Side-chain swaps in a minibinder against a Chitinophagaceae plasmid stabilization protein

The target was a plasmid stabilization system protein from Chitinophagaceae.

Target sequence: MSFRLDFHEEVAGDYQEAYTFYENAKGGLGDRFLKMVRVKLEQIAKNPEAFSQKTKSGYREAAIEIFPYIIVYKLYKKKKIVFVNSVIHQKKHPRKRTRK

Starting binder sequence: NEEKLAKKAFKKFKKKGAKSVIRFFILLYLKLYQGVSEEDKKELFKLILNLVKAIRKAEKDKSKEKELFKAMKKFFKFVIKQIKKEEEEEEEEQ

Predicted starting complex, target first:
């Protein structure tokens, strides 16, 4: 049984920035990026505990395949919700990986 | 009405540019993703991919703006269809 995905309001900006960046680099890369994000989100929703907790506040990080990006999310196990906080480059400073 | 919604989105494209409209439609996509069936998720993903591609093409080539408008209408038609499905389910529960 899959968990519900909820998204921070600024995640759409994360998608748009990465999509634009990759499409400017090479046509079709942005489309592939969006596909790989969807694939990882579906994996998270089916097994949200598969990816280790990285912060004391409960945030987990899942690497997107092919691209150097991570999905930062928090698991609300009792509510069966995965809250996606950000989709960001893996080299982004740890303090800048999450949103309030 | 998808025609009216598409006209508003197209005006936003002309006034604020491609990045703003891509962000707007991705936000809609993410909100819809939570509430659509697994079968409808595949169609939704195809719609958002086609739409963001159309926005990028129209940004670079004005002759592609008619295709962009059609893609916007198709996306909003899907949104309206999902709202109608939700309304029908609520009426059947009563």
């Amino acid at each position: 049984m899959s968990f519900r995905l909820d998204f921070h309001e600024e995640v759409a900006g994360d998608y748009q920035e990465a999509y634009t960046f990759y499409e400017n680099a090479k046509g079709g890369l942005g489309d592939r990026f969006l596909k790989m994000v969807r694939v990882k989100l579906e994996q998270i929703a089916k097994n949200p505990e598969a990816f280790s907790q990285k912060t004391k506040s409960g945030y987990r990080e899942a690497a997107i395949e092919i691209f150097p990006y991570i999905i930062v999310y928090k698991l609300y196990k009792k509510k069966k919700i995965v809250f996606v906080n950000s989709v960001i480059h893996q080299k982004k400073h740890p303090r800048k990986r999450t949103r309030k | 009405n998808e025609e009216k919604l598409a006209k508003k989105a197209f005006k936003k494209f002309k006034k604020k540019g491609a990045k703003s409209v891509i962000r707007f439609f991705i936000l809609l996509y993410l909100k819809l993703y939570q509430g659509v069936s697994e079968e409808d998720k595949k169609e939704l993903f195809k719609l958002i991919l086609n739409l963001v591609k159309a926005i990028r093409k129209a940004e670079k080539d004005k002759s592609k703006e008619k295709e962009l408008f059609k893609a916007m209408k198709k996306f909003f038609k899907f949104v309206i269809k999902q709202i109608k499905k939700e309304e029908e389910e609520e009426e059947e529960e009563q």

All structures and effects on binding described here were computed, and none was checked by experiment.

The first trial swapped L27Y in the binder's second helix and came out ahead of the starting design in the prediction. Leu27 had rested against the target's Ala12, and the tyrosine kept that contact while also reaching Glu9 in a target loop. The longer aromatic side chain probably helped by covering more surface. This design became the running best.

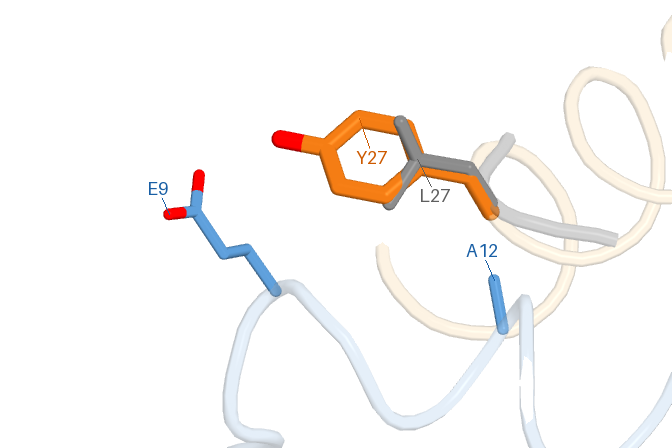
L27Y beside target Glu9 and Ala12, with the old side chain in gray, the new one in orange and target residues in blue. Each close-up shows one of several predicted models, with close polar atoms joined by dashes; the text follows the consensus of the predictions, so the two can differ.

Trial 2 combined Q34F and F45Y, which were predicted to weaken binding sharply. Binder residue 34 left the target's Arg4 for Leu5, Phe7, Leu41 and Glu42. In the third helix, the binder's new Tyr45 hydrogen-bonded to the backbone of target Lys35 but lacked the old contact with Leu34. Binder Leu30 also lost target Val11 and Ala12, so the new contacts may have come at the expense of existing packing. Neither swap could be blamed individually.

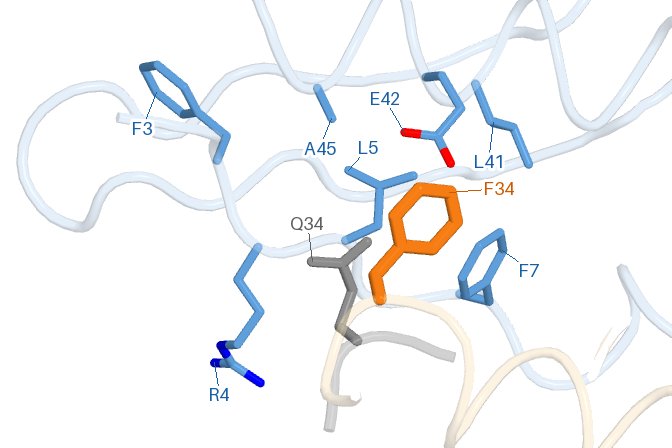
Q34F among target residues including Arg4, Leu5, Phe7, Leu41 and Glu42.

With Y33F and R56I, trial 3 finished level with the running best in the prediction. Removing the hydroxyl from binder residue 33 cost a hydrogen bond to target Glu42, though the ring now touched Phe7 as well as Leu5. Binder Arg56 had lain against target Tyr19 and Glu23 and hydrogen-bonded to Asn24, whereas isoleucine only grazed Tyr19 and Thr20. Those polar bonds were either dispensable or offset, and the pair was not kept.

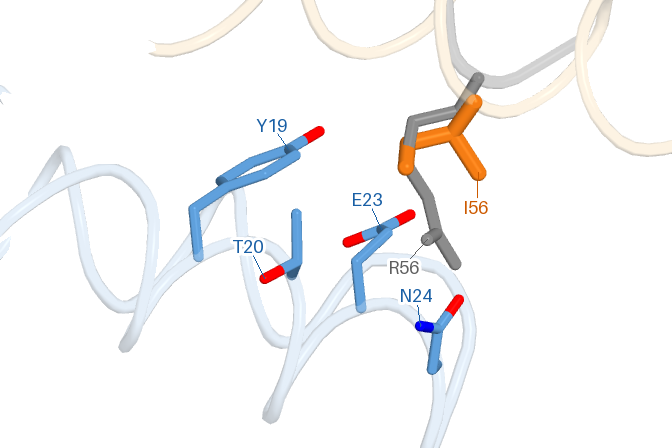
R56I near target Tyr19, Thr20, Glu23 and Asn24.

Trial 4, K19S with I22L, left predicted binding essentially unchanged and was set aside. Both binder positions had leaned on the target's Gln16. Leucine still did, while serine made a backbone-mediated hydrogen bond to it. Binder Arg23 traded its packing on target Ala12, Gly13 and Gln16 for a salt bridge to Glu10, so gains and losses may have canceled.

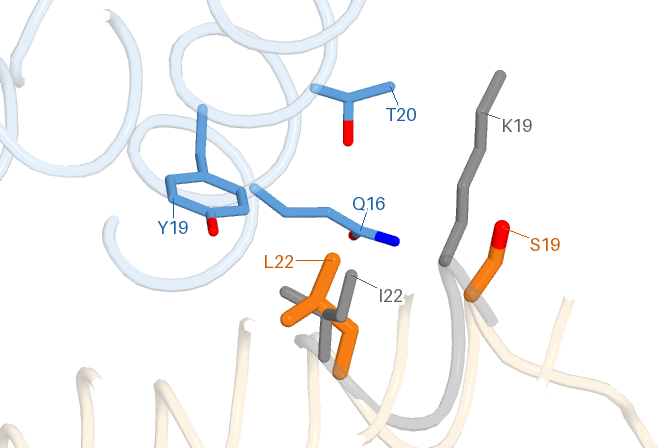
I22L and K19S with target Gln16, Tyr19 and Thr20.

K42D and V52W, in trial 5, were computed to be about neutral. The binder's Lys42 had only brushed target Arg38, and aspartate formed a salt bridge with it. Tryptophan extended binder residue 52 from target Tyr19 onto Tyr15, Gln16 and Leu34. Both looked chemically sensible, but binder Lys19 and Arg23 lost some packing, and the running best stood.

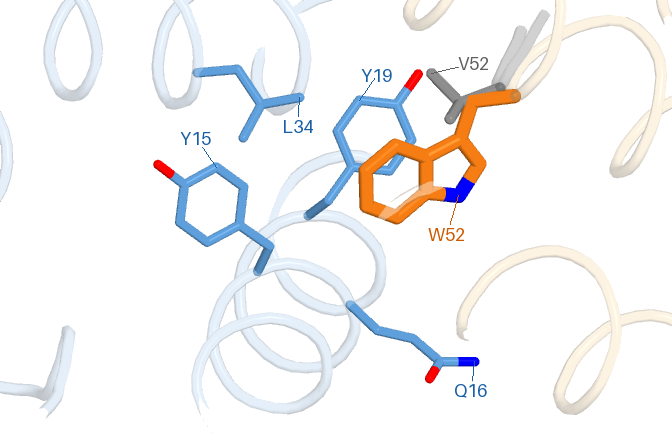
V52W against target Tyr15, Gln16, Tyr19 and Leu34.

In trial 6, K19Y came out behind in the prediction. The tyrosine lay on target Gln16 as the lysine had, but elsewhere binder Arg23 lost Gln16, Gln34 lost Arg4 and Arg56 lost Glu23. Although Arg23 gained a salt bridge to target Glu10, the bulky ring may have disturbed how the binder sat.

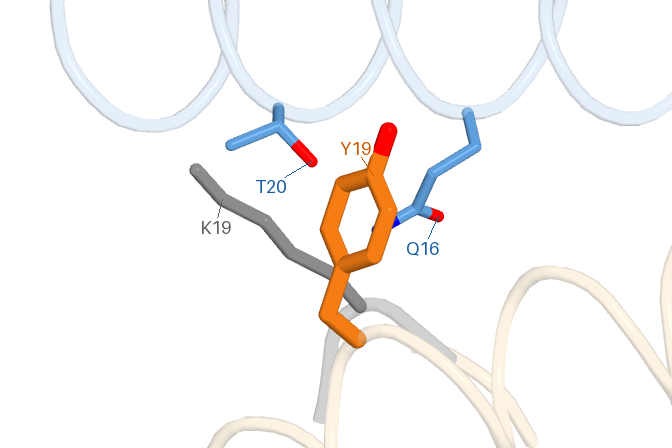
K19Y next to target Gln16 and Thr20.

Trial 7 paired L30N with L49F and was computed to be strongly unfavorable. Binder Leu30 had nestled among target Phe7, Val11, Ala12 and Tyr15, and binder Leu49 against target Asp31 and Leu34. The variant could not be placed reliably on the target, so its contacts were unknown. A polar amide would plausibly suit the greasy patch at position 30 poorly, but crowding by the phenylalanine could also have contributed.

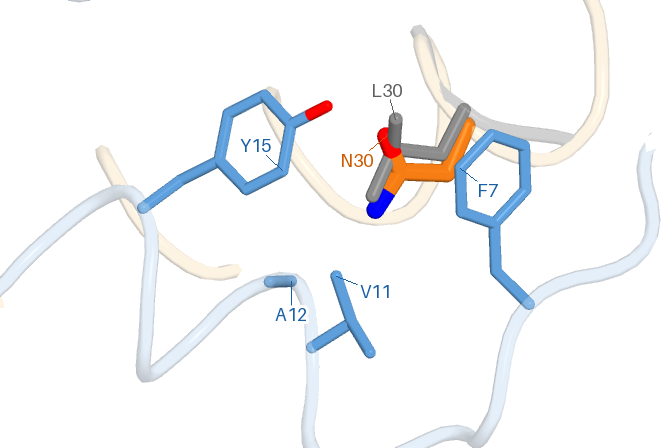
L30N, with the variant overlaid on the earlier design's pose, beside target Phe7, Val11, Ala12 and Tyr15.

The swaps K41E and F45E put trial 8 far behind in the prediction. Binder Phe45 had covered target Leu34, Lys35 and Arg38, and glutamate replaced that packing with a salt bridge to Arg38. Binder residue 41, previously just touching Arg38, now held a negative charge near target Glu42, which also lost its hydrogen bond from binder Tyr33. Lost hydrophobic contact and charge repulsion were both likely causes.

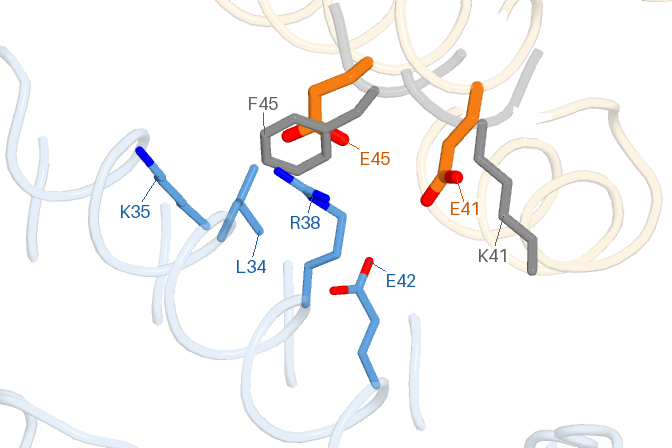
F45E and K41E facing target Leu34, Lys35, Arg38 and Glu42.

Trial 9 tested K19Q, with no appreciable predicted effect. Where the binder's lysine had simply rested on target Gln16, glutamine hydrogen-bonded to Gln16 and Thr20 and lay against the latter. Exposed hydrogen bonds compete with water, which may explain why they earned nothing. The swap was dropped.

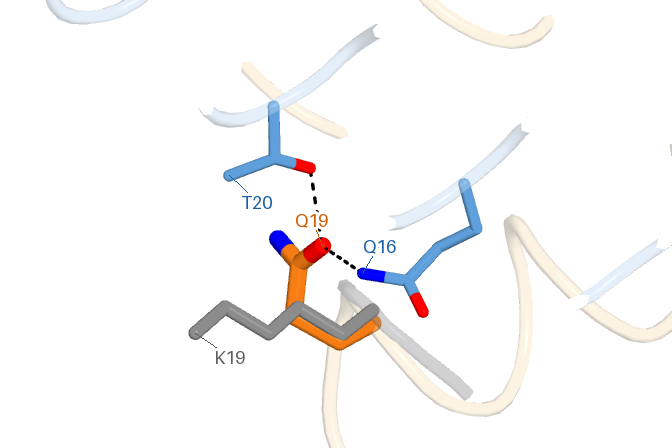
K19Q alongside target Gln16 and Thr20.

For trial 10, L30V and Q34H together were predicted to weaken binding greatly. No trustworthy bound arrangement emerged to compare with binder Leu30 in its hydrophobic patch or binder Gln34 on target Arg4. Valine is nonpolar but shorter and branched near the backbone, so it may have failed to fill the leucine's space. This trial alone could not separate the swaps.

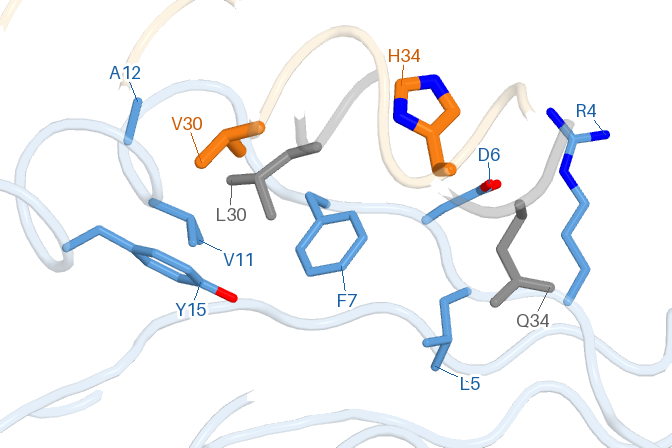
L30V and Q34H with target Arg4, Leu5, Asp6, Phe7, Val11, Ala12 and Tyr15.

Trial 11 introduced K19N and V52L, a combination predicted to strengthen binding. The binder's Asn19 kept the contact with target Gln16 and added a hydrogen bond to Thr20. Leucine, like valine before it, sat on target Tyr19, and binder Ile22 now joined it there. Snugger packing around that ring was a possible explanation, especially as a bond to Thr20 had not helped K19Q, but neither swap was tested alone. Both joined L27Y in the new running best.

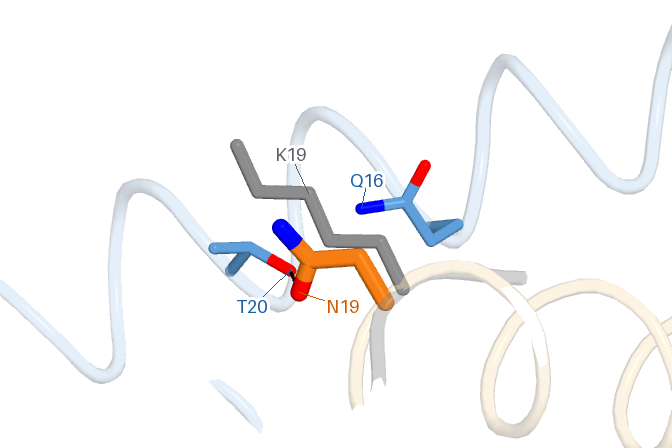
K19N beside target Gln16 and Thr20.

L49G with L52F, trial 12, fell well behind that design in the prediction. Glycine gave up binder Leu49's contacts with target Asp31 and Leu34, and it also tends to destabilize helices. The phenylalanine reached Leu34 in addition to target Tyr19, but binder Ile22 lost Tyr19 and binder Tyr27 lost Ala12. Since tryptophan had been tolerated at position 52, the glycine was the likelier cause.

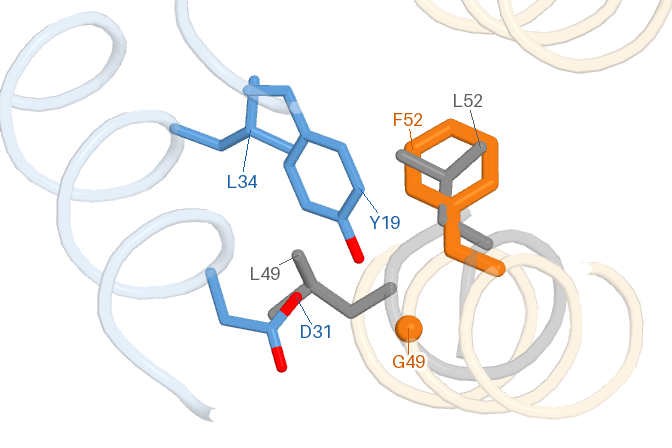
L52F and L49G near target Tyr19, Asp31 and Leu34.

Trial 13 made Q82E and I83V, and predicted binding stayed about the same. These positions in the binder's fourth helix had no consistent contact with the target before or after, which probably explained the indifference. The pair was not kept.

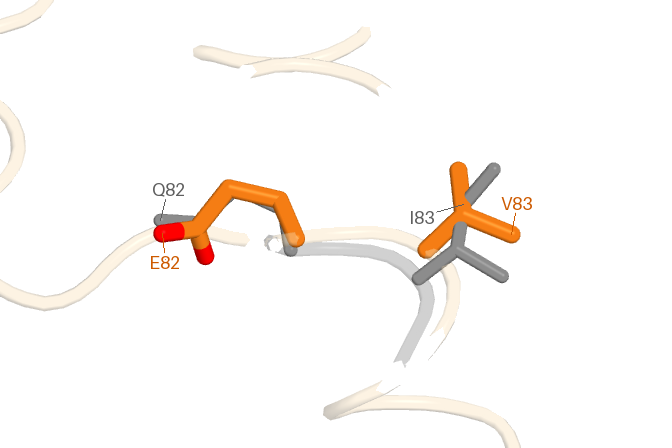
Q82E and I83V, with no target residue close enough to draw.

In trial 14, I26F was computed to be neither favorable nor unfavorable. The ring kept the isoleucine's contacts with target Ala12, Tyr15 and Gln16 and added Tyr19 and Leu34. However, binder Leu49 lost Leu34 and binder Tyr27 lost Ala12, suggesting that the extra bulk mostly redistributed the packing. Isoleucine stayed.

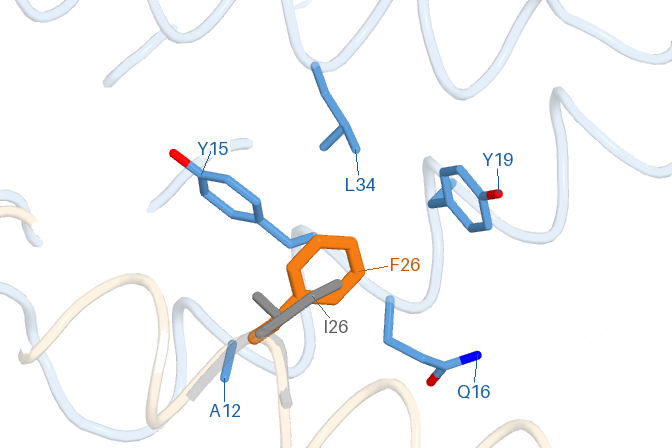
I26F against target Ala12, Tyr15, Gln16, Tyr19 and Leu34.

Trial 15, K42D plus L52I, roughly tied with the running best in the prediction and was not adopted. The binder's aspartate again turned a glancing contact with target Arg38 into a salt bridge, and isoleucine took over leucine's place on target Tyr19. Binder Ile22 lost Tyr19 and binder Tyr27 lost Ala12, which may have offset any benefit from the charge pair.

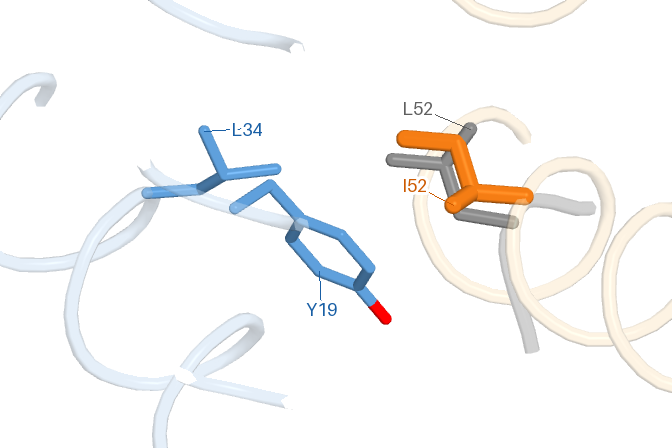
L52I with target Tyr19 and Leu34.

Q34H by itself, in trial 16, made little predicted difference and was left out. In the running best, binder Gln34 hydrogen-bonded to target Arg4 and touched Asp6, whereas histidine simply lay against Arg4. This tolerance pointed to L30V as the main problem in trial 10, although the background had since changed.

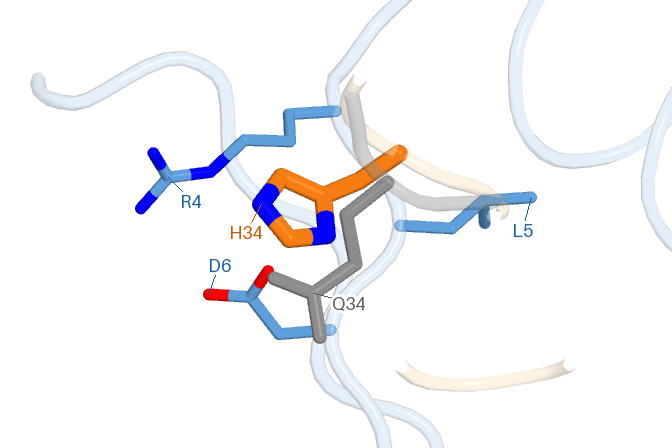
Q34H next to target Arg4, Leu5 and Asp6.

Trial 17 swapped E90L, and the prediction hardly moved. Neither side chain at this position in the binder's fourth helix engaged the target in a lasting way, so glutamate stayed.

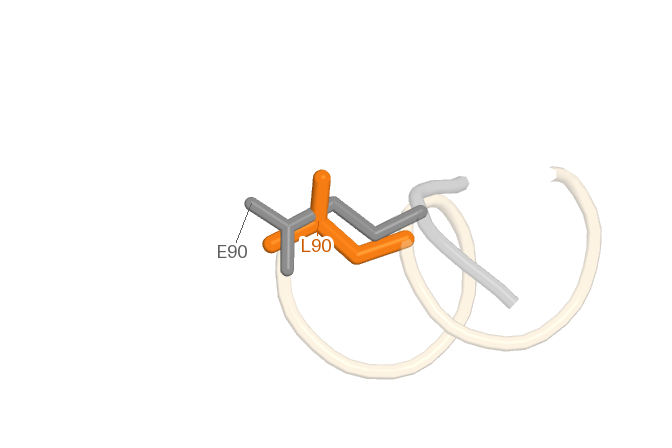
E90L, with no target residue near enough to draw.

The overall best design came from trial 11 and carried K19N, L27Y and V52L. It came out far ahead of the start in the prediction, with a confidently modeled interface.

Final binder sequence: NEEKLAKKAFKKFKKKGANSVIRFFIYLYLKLYQGVSEEDKKELFKLILNLLKAIRKAEKDKSKEKELFKAMKKFFKFVIKQIKKEEEEEEEEQ

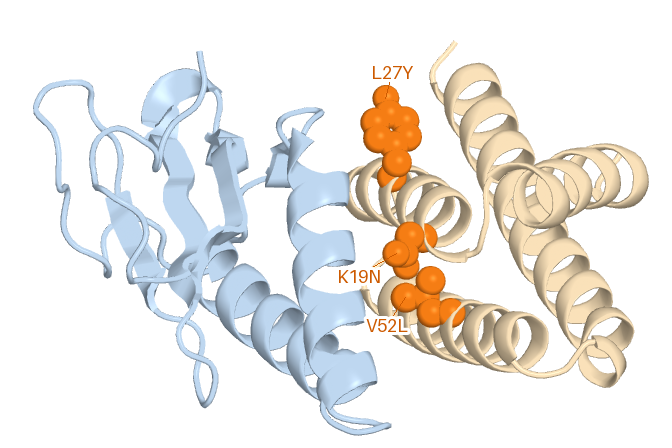
The final complex, with the target in pale blue, the binder in pale orange and side chains that differ from the start as orange spheres.

Overall, the predictions favored well-fitted hydrophobic side chains on the binder's second and third helices. The central ones were Leu30 against target Phe7, Val11, Ala12 and Tyr15, Phe45 across target Leu34, Lys35 and Arg38, and Leu49 against target Asp31 and Leu34. Every variant that altered one of them fell far behind in the prediction, though each carried a second swap.

Around that core, the predictions favored tyrosine at binder position 27, near target Glu9 and Ala12, which was the only gain traced to a single swap. They also favored asparagine at 19, by target Gln16 and Thr20, together with leucine at 52 on target Tyr19. Binder positions 22, 26 and 33 accepted similar or aromatic nonpolar side chains, and 34 accepted glutamine or histidine. Extra bulk at 26 or 52, a salt bridge from 42 and changes in the fourth helix brought no predicted gain. The things to avoid were tyrosine at 19 and, on the evidence of paired swaps, shrinking the core side chains, making them polar, or adding negative charge near target Glu42.